Designing a minibinder against a Myxococcales GAF domain protein

The target was a GAF domain-containing protein from Myxococcales, or possibly one domain of it: MPVDPAPTPEDPAPAETHVAEQRQPPTGRGPRRGRAYTPWNPPLAGFGSDPIPLSPEAFAQVLPQLEATTDRDEVTTLLLDFLGAGFSRVILFVHSHNELRGLDARGQDLLVEAVRQVRIPSTGQSMFSAVLERGAPSFGPAQSTNTIDQAFSQALGGIKGNVLLLPITLGSKIPLLLWAHGTNHPVDPGSINELSAAVSTAILRIIAASRRQS

The starting binder had 68 residues: MPRYEFMFIRLVDANGELLSYAYYAEFDEDGRLLREGIARLTREEFERLIEAHERGEPLEALFERIVR

Co-folded model of the target and the binder:
Amino acid sequence: MPVDPAPTPEDPAPAETHVAEQRQPPTGRGPRRGRAYTPWNPPLAGFGSDPIPLSPEAFAQVLPQLEATTDRDEVTTLLLDFLGAGFSRVILFVHSHNELRGLDARGQDLLVEAVRQVRIPSTGQSMFSAVLERGAPSFGPAQSTNTIDQAFSQALGGIKGNVLLLPITLGSKIPLLLWAHGTNHPVDPGSINELSAAVSTAILRIIAASRRQS
Amino acid sequence: MPRYEFMFIRLVDANGELLSYAYYAEFDEDGRLLREGIARLTREEFERLIEAHERGEPLEALFERIVR
């Protein structure tokens, strides 16, 4: 729901969980011009089928494929395709200038061109800023005491269950962050750490090779 | 902590229509949340805000004109 003008009282005093219920998207079944749609049809279970479990063996098999990549688009495509088999929604962000910008995605309700217009502040209090500060992957419940997290969840039609946050670190910077949601299966933390490191290693190798060829 | 934070989100509904949202939050000097909101925007409204954002323009006044 848009913030209404003056005679309507403001949202209640700031409180983590109570405020979230006051920020629903515009009411009705579509845009404000009275179209009769549901504003968003929330396919929280992926493509109408269960995501596959990503076993430690599947993670181990993707590592040599990452080692064989020859350009950065191949690395990110492999990462997105691999995680897109195990999660119903995957979004890859570019991180620069205190902002996350959508780059690419997998999921039935994610159009890449729309995702490329997503902008999320990387500072403040959010799951995004927390993982960027920590510099290490996380996988766990999307408990949302932060207002940015609640707004992001609401815009996606609600997020329940576990969220993967996977930063890709190159030296002292984290230029990429992957967000994934919508699995009913456990994910091995060691495998996630190895994947993150393998992606970073592949990108650094490709950069080094590119500089020699130029 | 910035006095204002904006988040921009686009997704597609089941009919293939783009849905555009802007979230804002305003904070005091101590970093306490003063107010917040999320607005469903038309395509044109979203693109105006995103364009202003990309140019580094302050968004507060433009956002309030759009959602009022």

The site combined a largely nonpolar helical patch (target I148, A151, F152, A155 and L156), a strand carrying R119 to P121, and a loop around D109. The binder's first strand ran across all three, helped by two more strands and a helix. All structures here were computer models, and all effects on binding were predicted from them rather than measured. Each mutant was compared with the parent sequence, meaning the best design up to that point.

The first mutant combined E to Q at position 5 with I to L at position 38, and predicted binding improved greatly. On the binder's first strand, E5 had only grazed the target, whereas Q5 rested against target P121. On the third strand, L38 turned glancing contacts into packing against target A151, Q154 and A155. The binder also shifted, and its V12 gained a backbone hydrogen bond to target D109. Closer packing probably helped, though neither mutation could be credited separately. Both were kept.

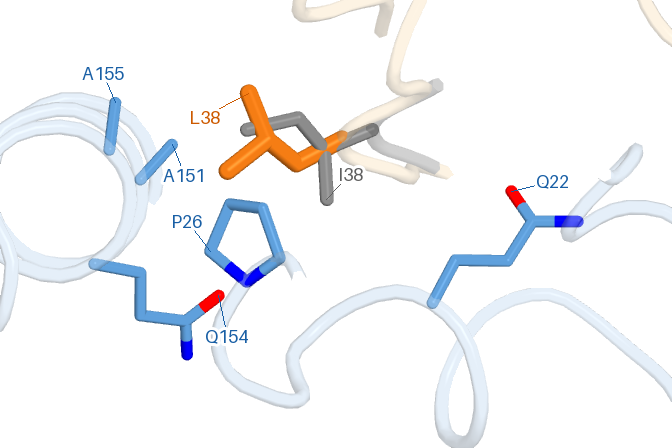
I to L at position 38 near target A151, Q154 and A155 (blue), with the old side chain (gray) overlaid on the pose of the new one (orange). These views use one predicted model apiece and draw its polar contacts as dashes; only those that persist from model to model count as bonds in the text.

With L to R at position 11 engineered in, the binder became a tighter predicted partner. This first-strand leucine had made little contact. Arginine formed a salt bridge with target D109, hydrogen-bonded to the backbone of A155 and lay against L156. Its reach and polar tip seemed to suit this spot, despite the like charge of target R89 nearby. R11 joined the parent sequence.

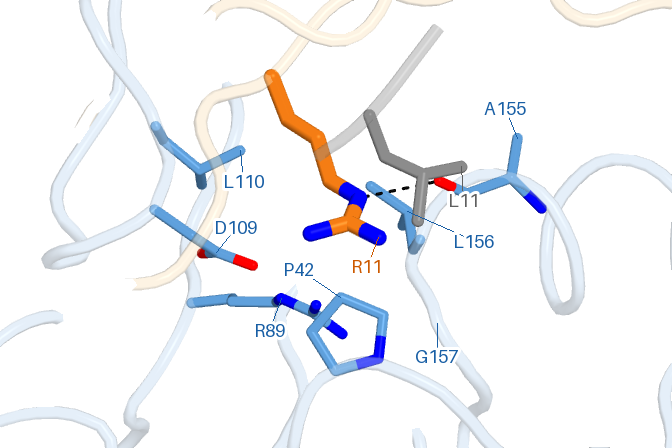
L to R at position 11, with target R89, D109, A155 and L156.

With Q to A at position 5 and Y to E at position 21, predicted binding weakened sharply. In the parent, Q5 touched target P121 and hydrogen-bonded to the backbone of T123, while Y21 on the second strand covered target A155. The mutant could not be placed reliably, so its contacts were unknown. Trimming Q5 or putting a charge beside a nonpolar patch could each have hurt, and both mutations were dropped.

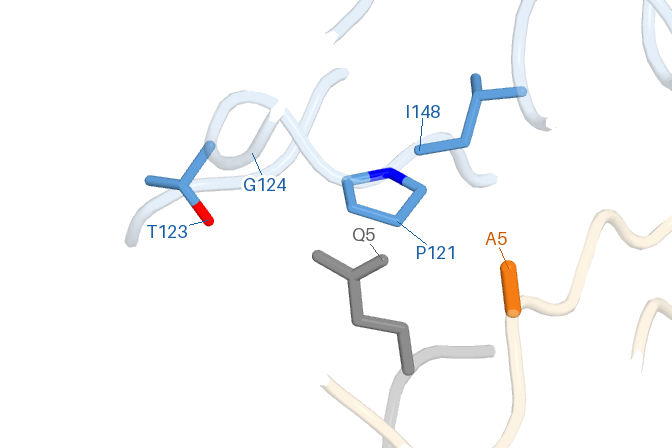
Q to A at position 5, with target P121, T123, G124 and I148.

Making I to V at position 9 and R to G at position 10 left the parent sequence the better predicted binder by far. V9 still reached target F152 and A155, but G10 gave up arginine's packing against target A114 and Q117 and its hydrogen bond to Q117. Glycine also tends to destabilize strands. That was the more visible damage, although the smaller valine may have contributed.

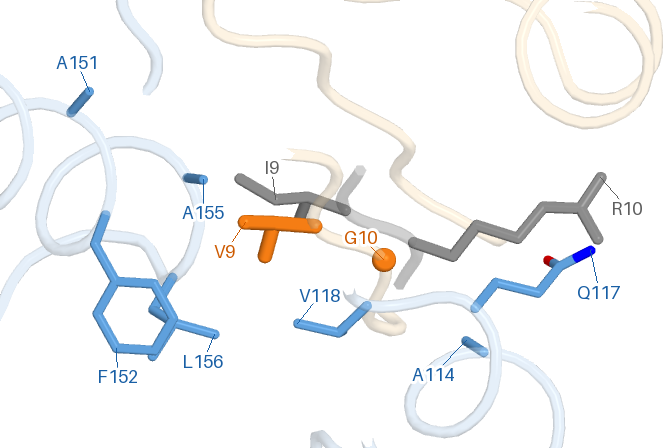
I to V at position 9 and R to G at position 10, with target A114, Q117, F152 and A155.

When A to G at position 14 and N to R at position 15 were made, modelled recognition of the target was about the same. Neither loop residue had held a steady contact, and afterwards G14 merely brushed target D109. The parent stayed.

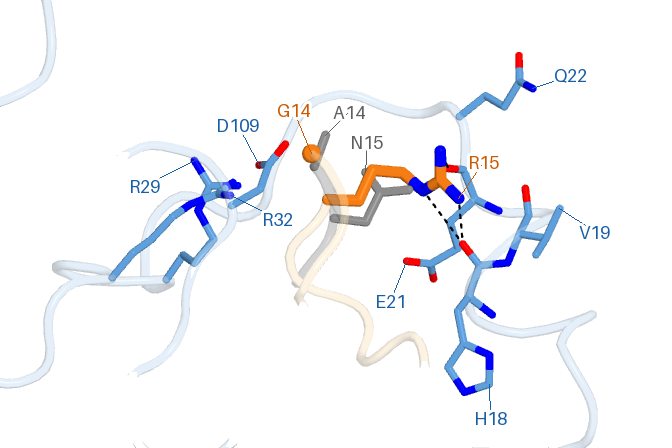
A to G at position 14 and N to R at position 15, old binder overlaid on the new pose, with target residues including R29, R32 and D109.

Next came F to L at position 8 with Y to F at position 23, and predicted binding held. L8 kept the packing and backbone hydrogen bond with target R119, a bond that needs no particular side chain. On the second strand, F23 lost tyrosine's hydrogen bond to target T147 but still covered T147, I148 and A151, suggesting that the ring mattered more than the hydroxyl. Elsewhere, binder I50 met target R119 and binder R11 lost its salt bridge. Neither mutation was kept.

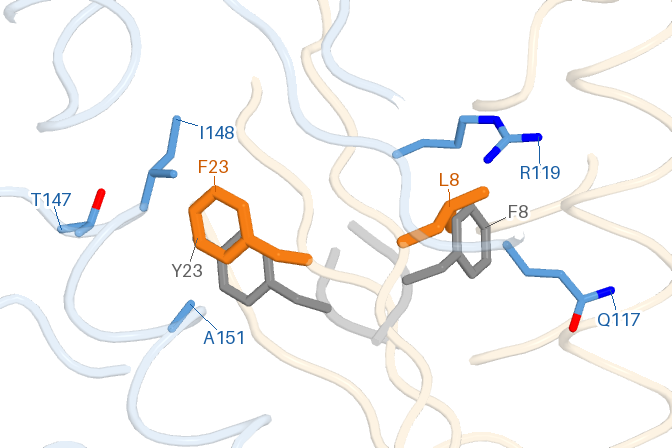
F to L at position 8 and Y to F at position 23, with target R119, T147, I148 and A151.

Engineering in Y to E at position 21 and Y to F at position 23 produced a much looser predicted partner. F23 packed as before, but E21 hardly reached target A155, and binder V12 lost its backbone bond to target D109. F23 had just been tolerated, while both mutants carrying E21 fared badly, so glutamate was the likelier cause. A carboxylate is a poor cover for an alanine methyl group.

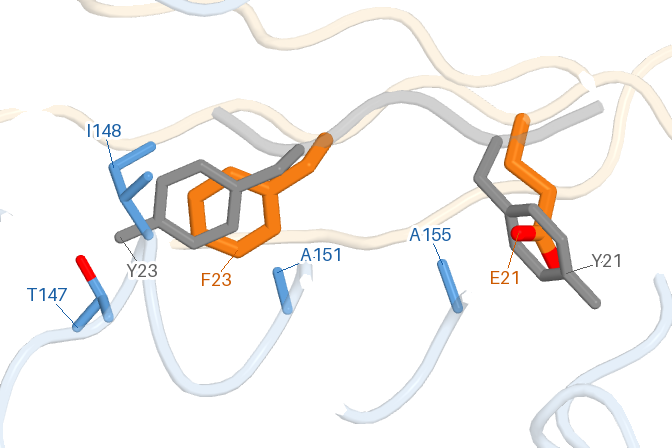
Y to E at position 21 and Y to F at position 23, with target T147, I148, A151 and A155.

With R to A at position 68, predicted binding held steady. The binder's last residue had only skimmed target P26, so alanine, which made no lasting contact, gave up little. The parent was retained.

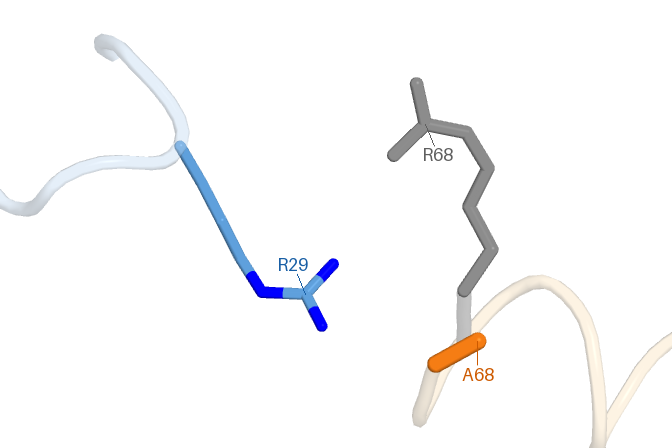
R to A at position 68, with target R29.

A mutant carrying E to L at position 45 and E to P at position 64 roughly matched the parent sequence in predicted binding. These positions, one in each binder helix, had no stable target contact before or after. Binder M7 slipped off target P121 and binder E36 let go of target T147, at no apparent net cost. The pair was set aside.

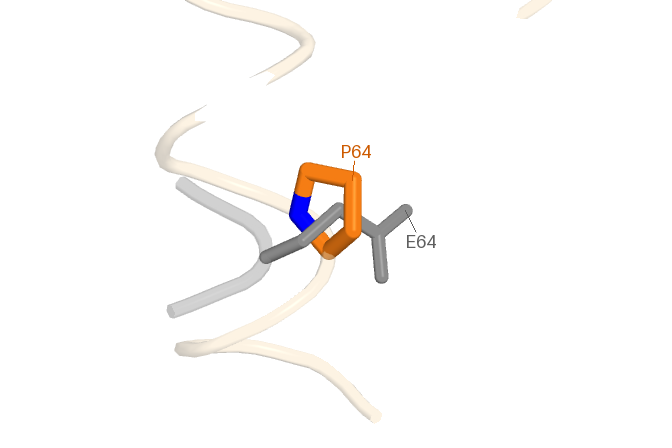
E to P at position 64, old binder overlaid on the new pose, with no target residue near enough to draw.

When R to E at position 40 and F to I at position 46 were made, modelled recognition deteriorated. R40, on the third strand, had scarcely met the target, but F46 in the first helix had leaned on target Q117, which isoleucine failed to do. Binder I50 picked up Q117, yet the salt bridges from binder R11 to target D109 and binder E54 to target R101 disappeared. Losing the aromatic ring was a plausible cause, and the parent stayed.

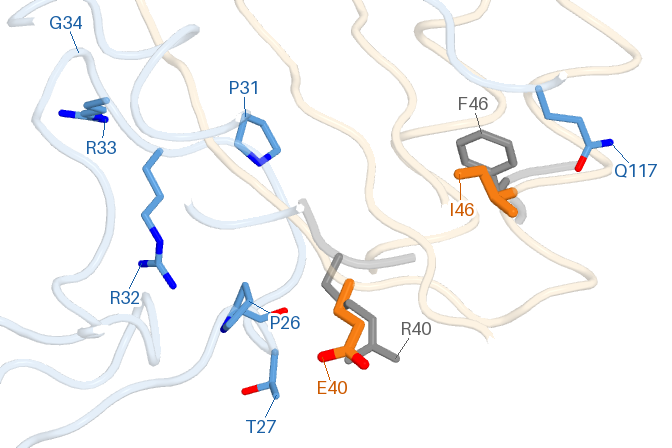
R to E at position 40 and F to I at position 46, with target residues including P31 and Q117.

For F to W at position 6 together with F to V at position 63, the prediction was that binding held. Either ring at position 6 only grazed target R119 and P121, and position 63 in the second helix stayed off the interface. Small contact gains and losses elsewhere seemed to balance, and neither mutation was adopted.

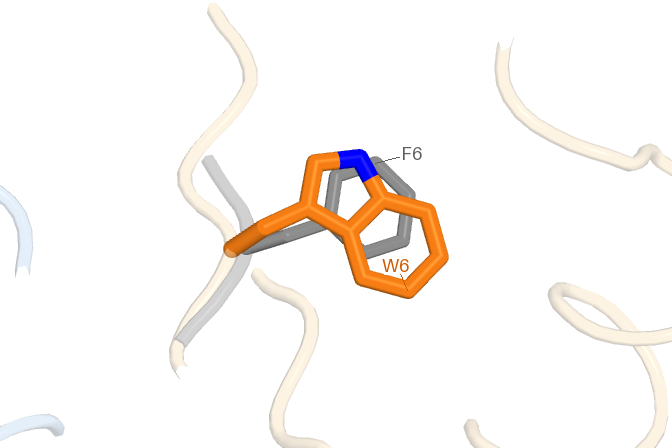
F to W at position 6, with no target residue close enough to show.

Building in A to E at position 14 and E to S at position 36 made the binder a tighter predicted partner. E14 in the loop found no steady contact. On the third strand, E36 had packed against and hydrogen-bonded to target T147, which serine hardly touched. These local contacts did not explain the gain, although the binder shifted and its R11 now also packed against target D109. Both mutations entered the parent sequence.

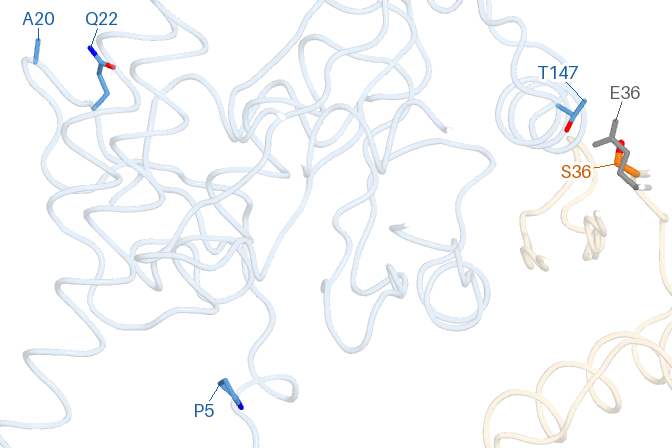
E to S at position 36, with target P5, A20, Q22 and T147.

With V to L at position 12, predicted binding stayed level. Leucine kept valine's backbone bond to target D109 and its packing against D109 and L111, so there appeared to be room for a larger side chain. Binder R11 lost its salt bridge, again without an evident penalty. Valine was retained.

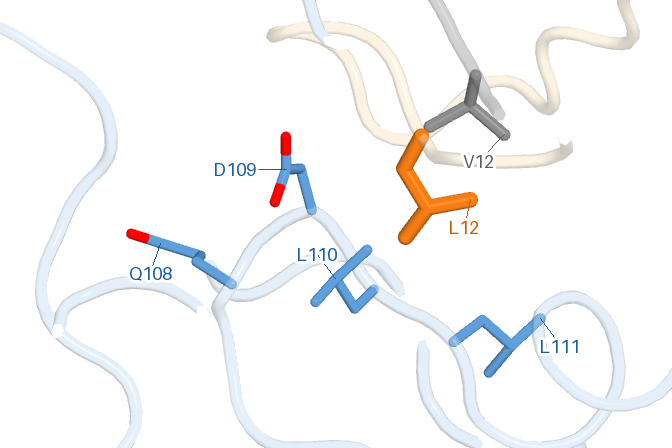
V to L at position 12, with target Q108, D109, L110 and L111.

After E to G at position 14 and Y to L at position 21, the mutant about equalled the parent sequence as a predicted binder. G14 lightly touched target P42 to L44. L21 still covered target A155 and also met target Y37, as did binder R11, L19 and L38. Set beside the glutamate mutants, this suggested that position 21 needed nonpolar bulk more than tyrosine specifically. The parent stayed.

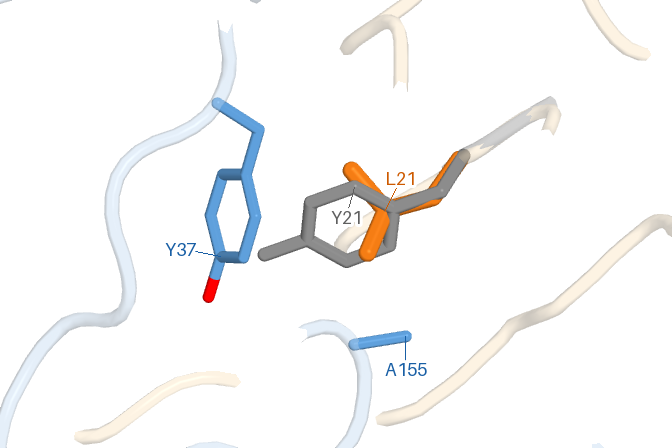
Y to L at position 21, old binder overlaid on the new pose, with target Y37 and A155.

Once I to V at position 9 and L to I at position 41 were made, modelled recognition deteriorated badly. I9 had sat against target F152 and A155, but in the shifted pose V9 held no contact, and binder M7 and R11 lost some packing too. Loop position 41 had no steady target contact in either form. Both mutants containing V9 had now fared very poorly, hinting that isoleucine's extra carbon mattered, though valine was never tried alone.

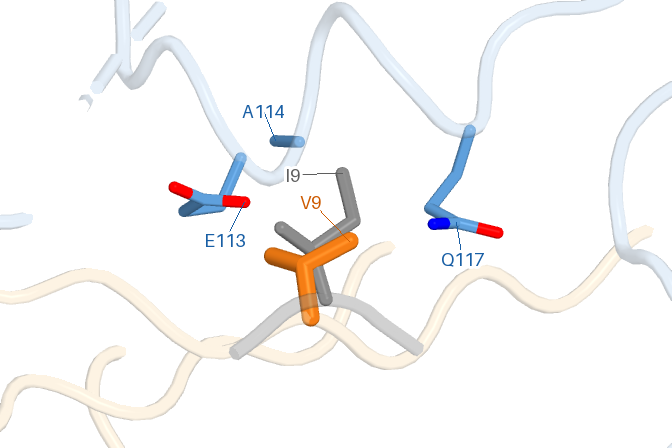
I to V at position 9, old binder overlaid on the new pose, with target E113, A114 and Q117.

The next mutation was L to R at position 38, and predicted binding worsened greatly. Arginine hydrogen-bonded to target Q154 and packed against it, but abandoned leucine's contacts with A151 and A155. Binder R11 also lost its hold on target D109. A new polar bond was apparently poor compensation for uncovering the two alanines, so leucine stayed.

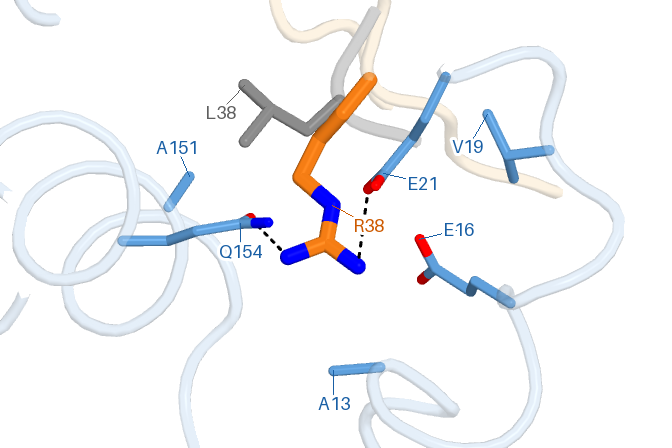
L to R at position 38, old binder overlaid on the new pose, with target residues including A151 and Q154.

Introducing R to E at position 40 and V to A at position 67 left the binder an essentially unchanged partner in the predictions. Neither position engaged the target before or after, and neither mutation was kept. Tolerance of E40 here pointed to position 46 as the likelier source of the earlier loss, although the parent had changed in between.

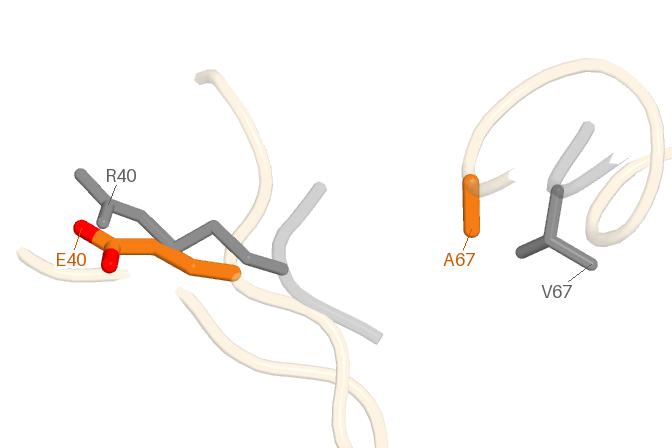
R to E at position 40 and V to A at position 67, with no target residue within drawing range.

The best design carried Q5, R11, E14, S36 and L38, had a confidently modelled interface, and was predicted to bind far better than the start: MPRYQFMFIRRVDENGELLSYAYYAEFDEDGRLLRSGLARLTREEFERLIEAHERGEPLEALFERIVR

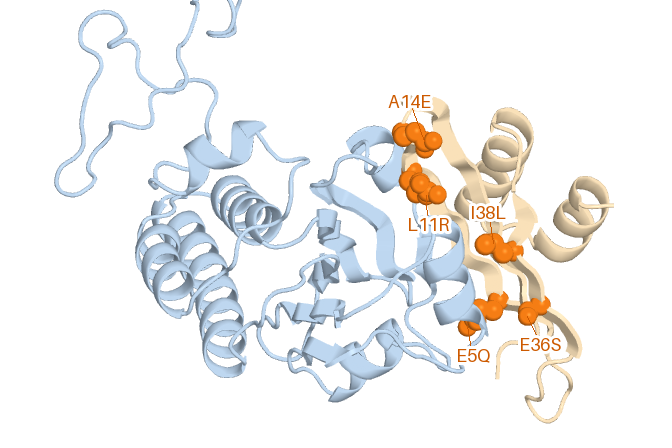
The final complex, with the target pale blue, the binder pale orange and side chains that differ from the start as orange spheres.

The predictions favored a binder whose first strand made backbone bonds to target R119 and D109 through positions 8 and 12, where leucine was also tolerated. They favored nonpolar cover for the target's helical patch: M7, isoleucine at 9, tyrosine or leucine at 21, an aromatic ring at 23 and leucine at 38. Around that core, the best model placed binder Q5 on target P121, binder R10 and F46 on target Q117, and binder H53 and E54 against target E99, R101 and R119. Arginine was preferred to leucine at 11, reaching target D109, A155 and L156, though its salt bridge appeared dispensable.

The predictions argued against charged side chains facing target A155, whether glutamate at 21 or arginine at 38. Less certainly, because those mutations came in pairs, they also argued against shrinking binder I9, R10 or F46.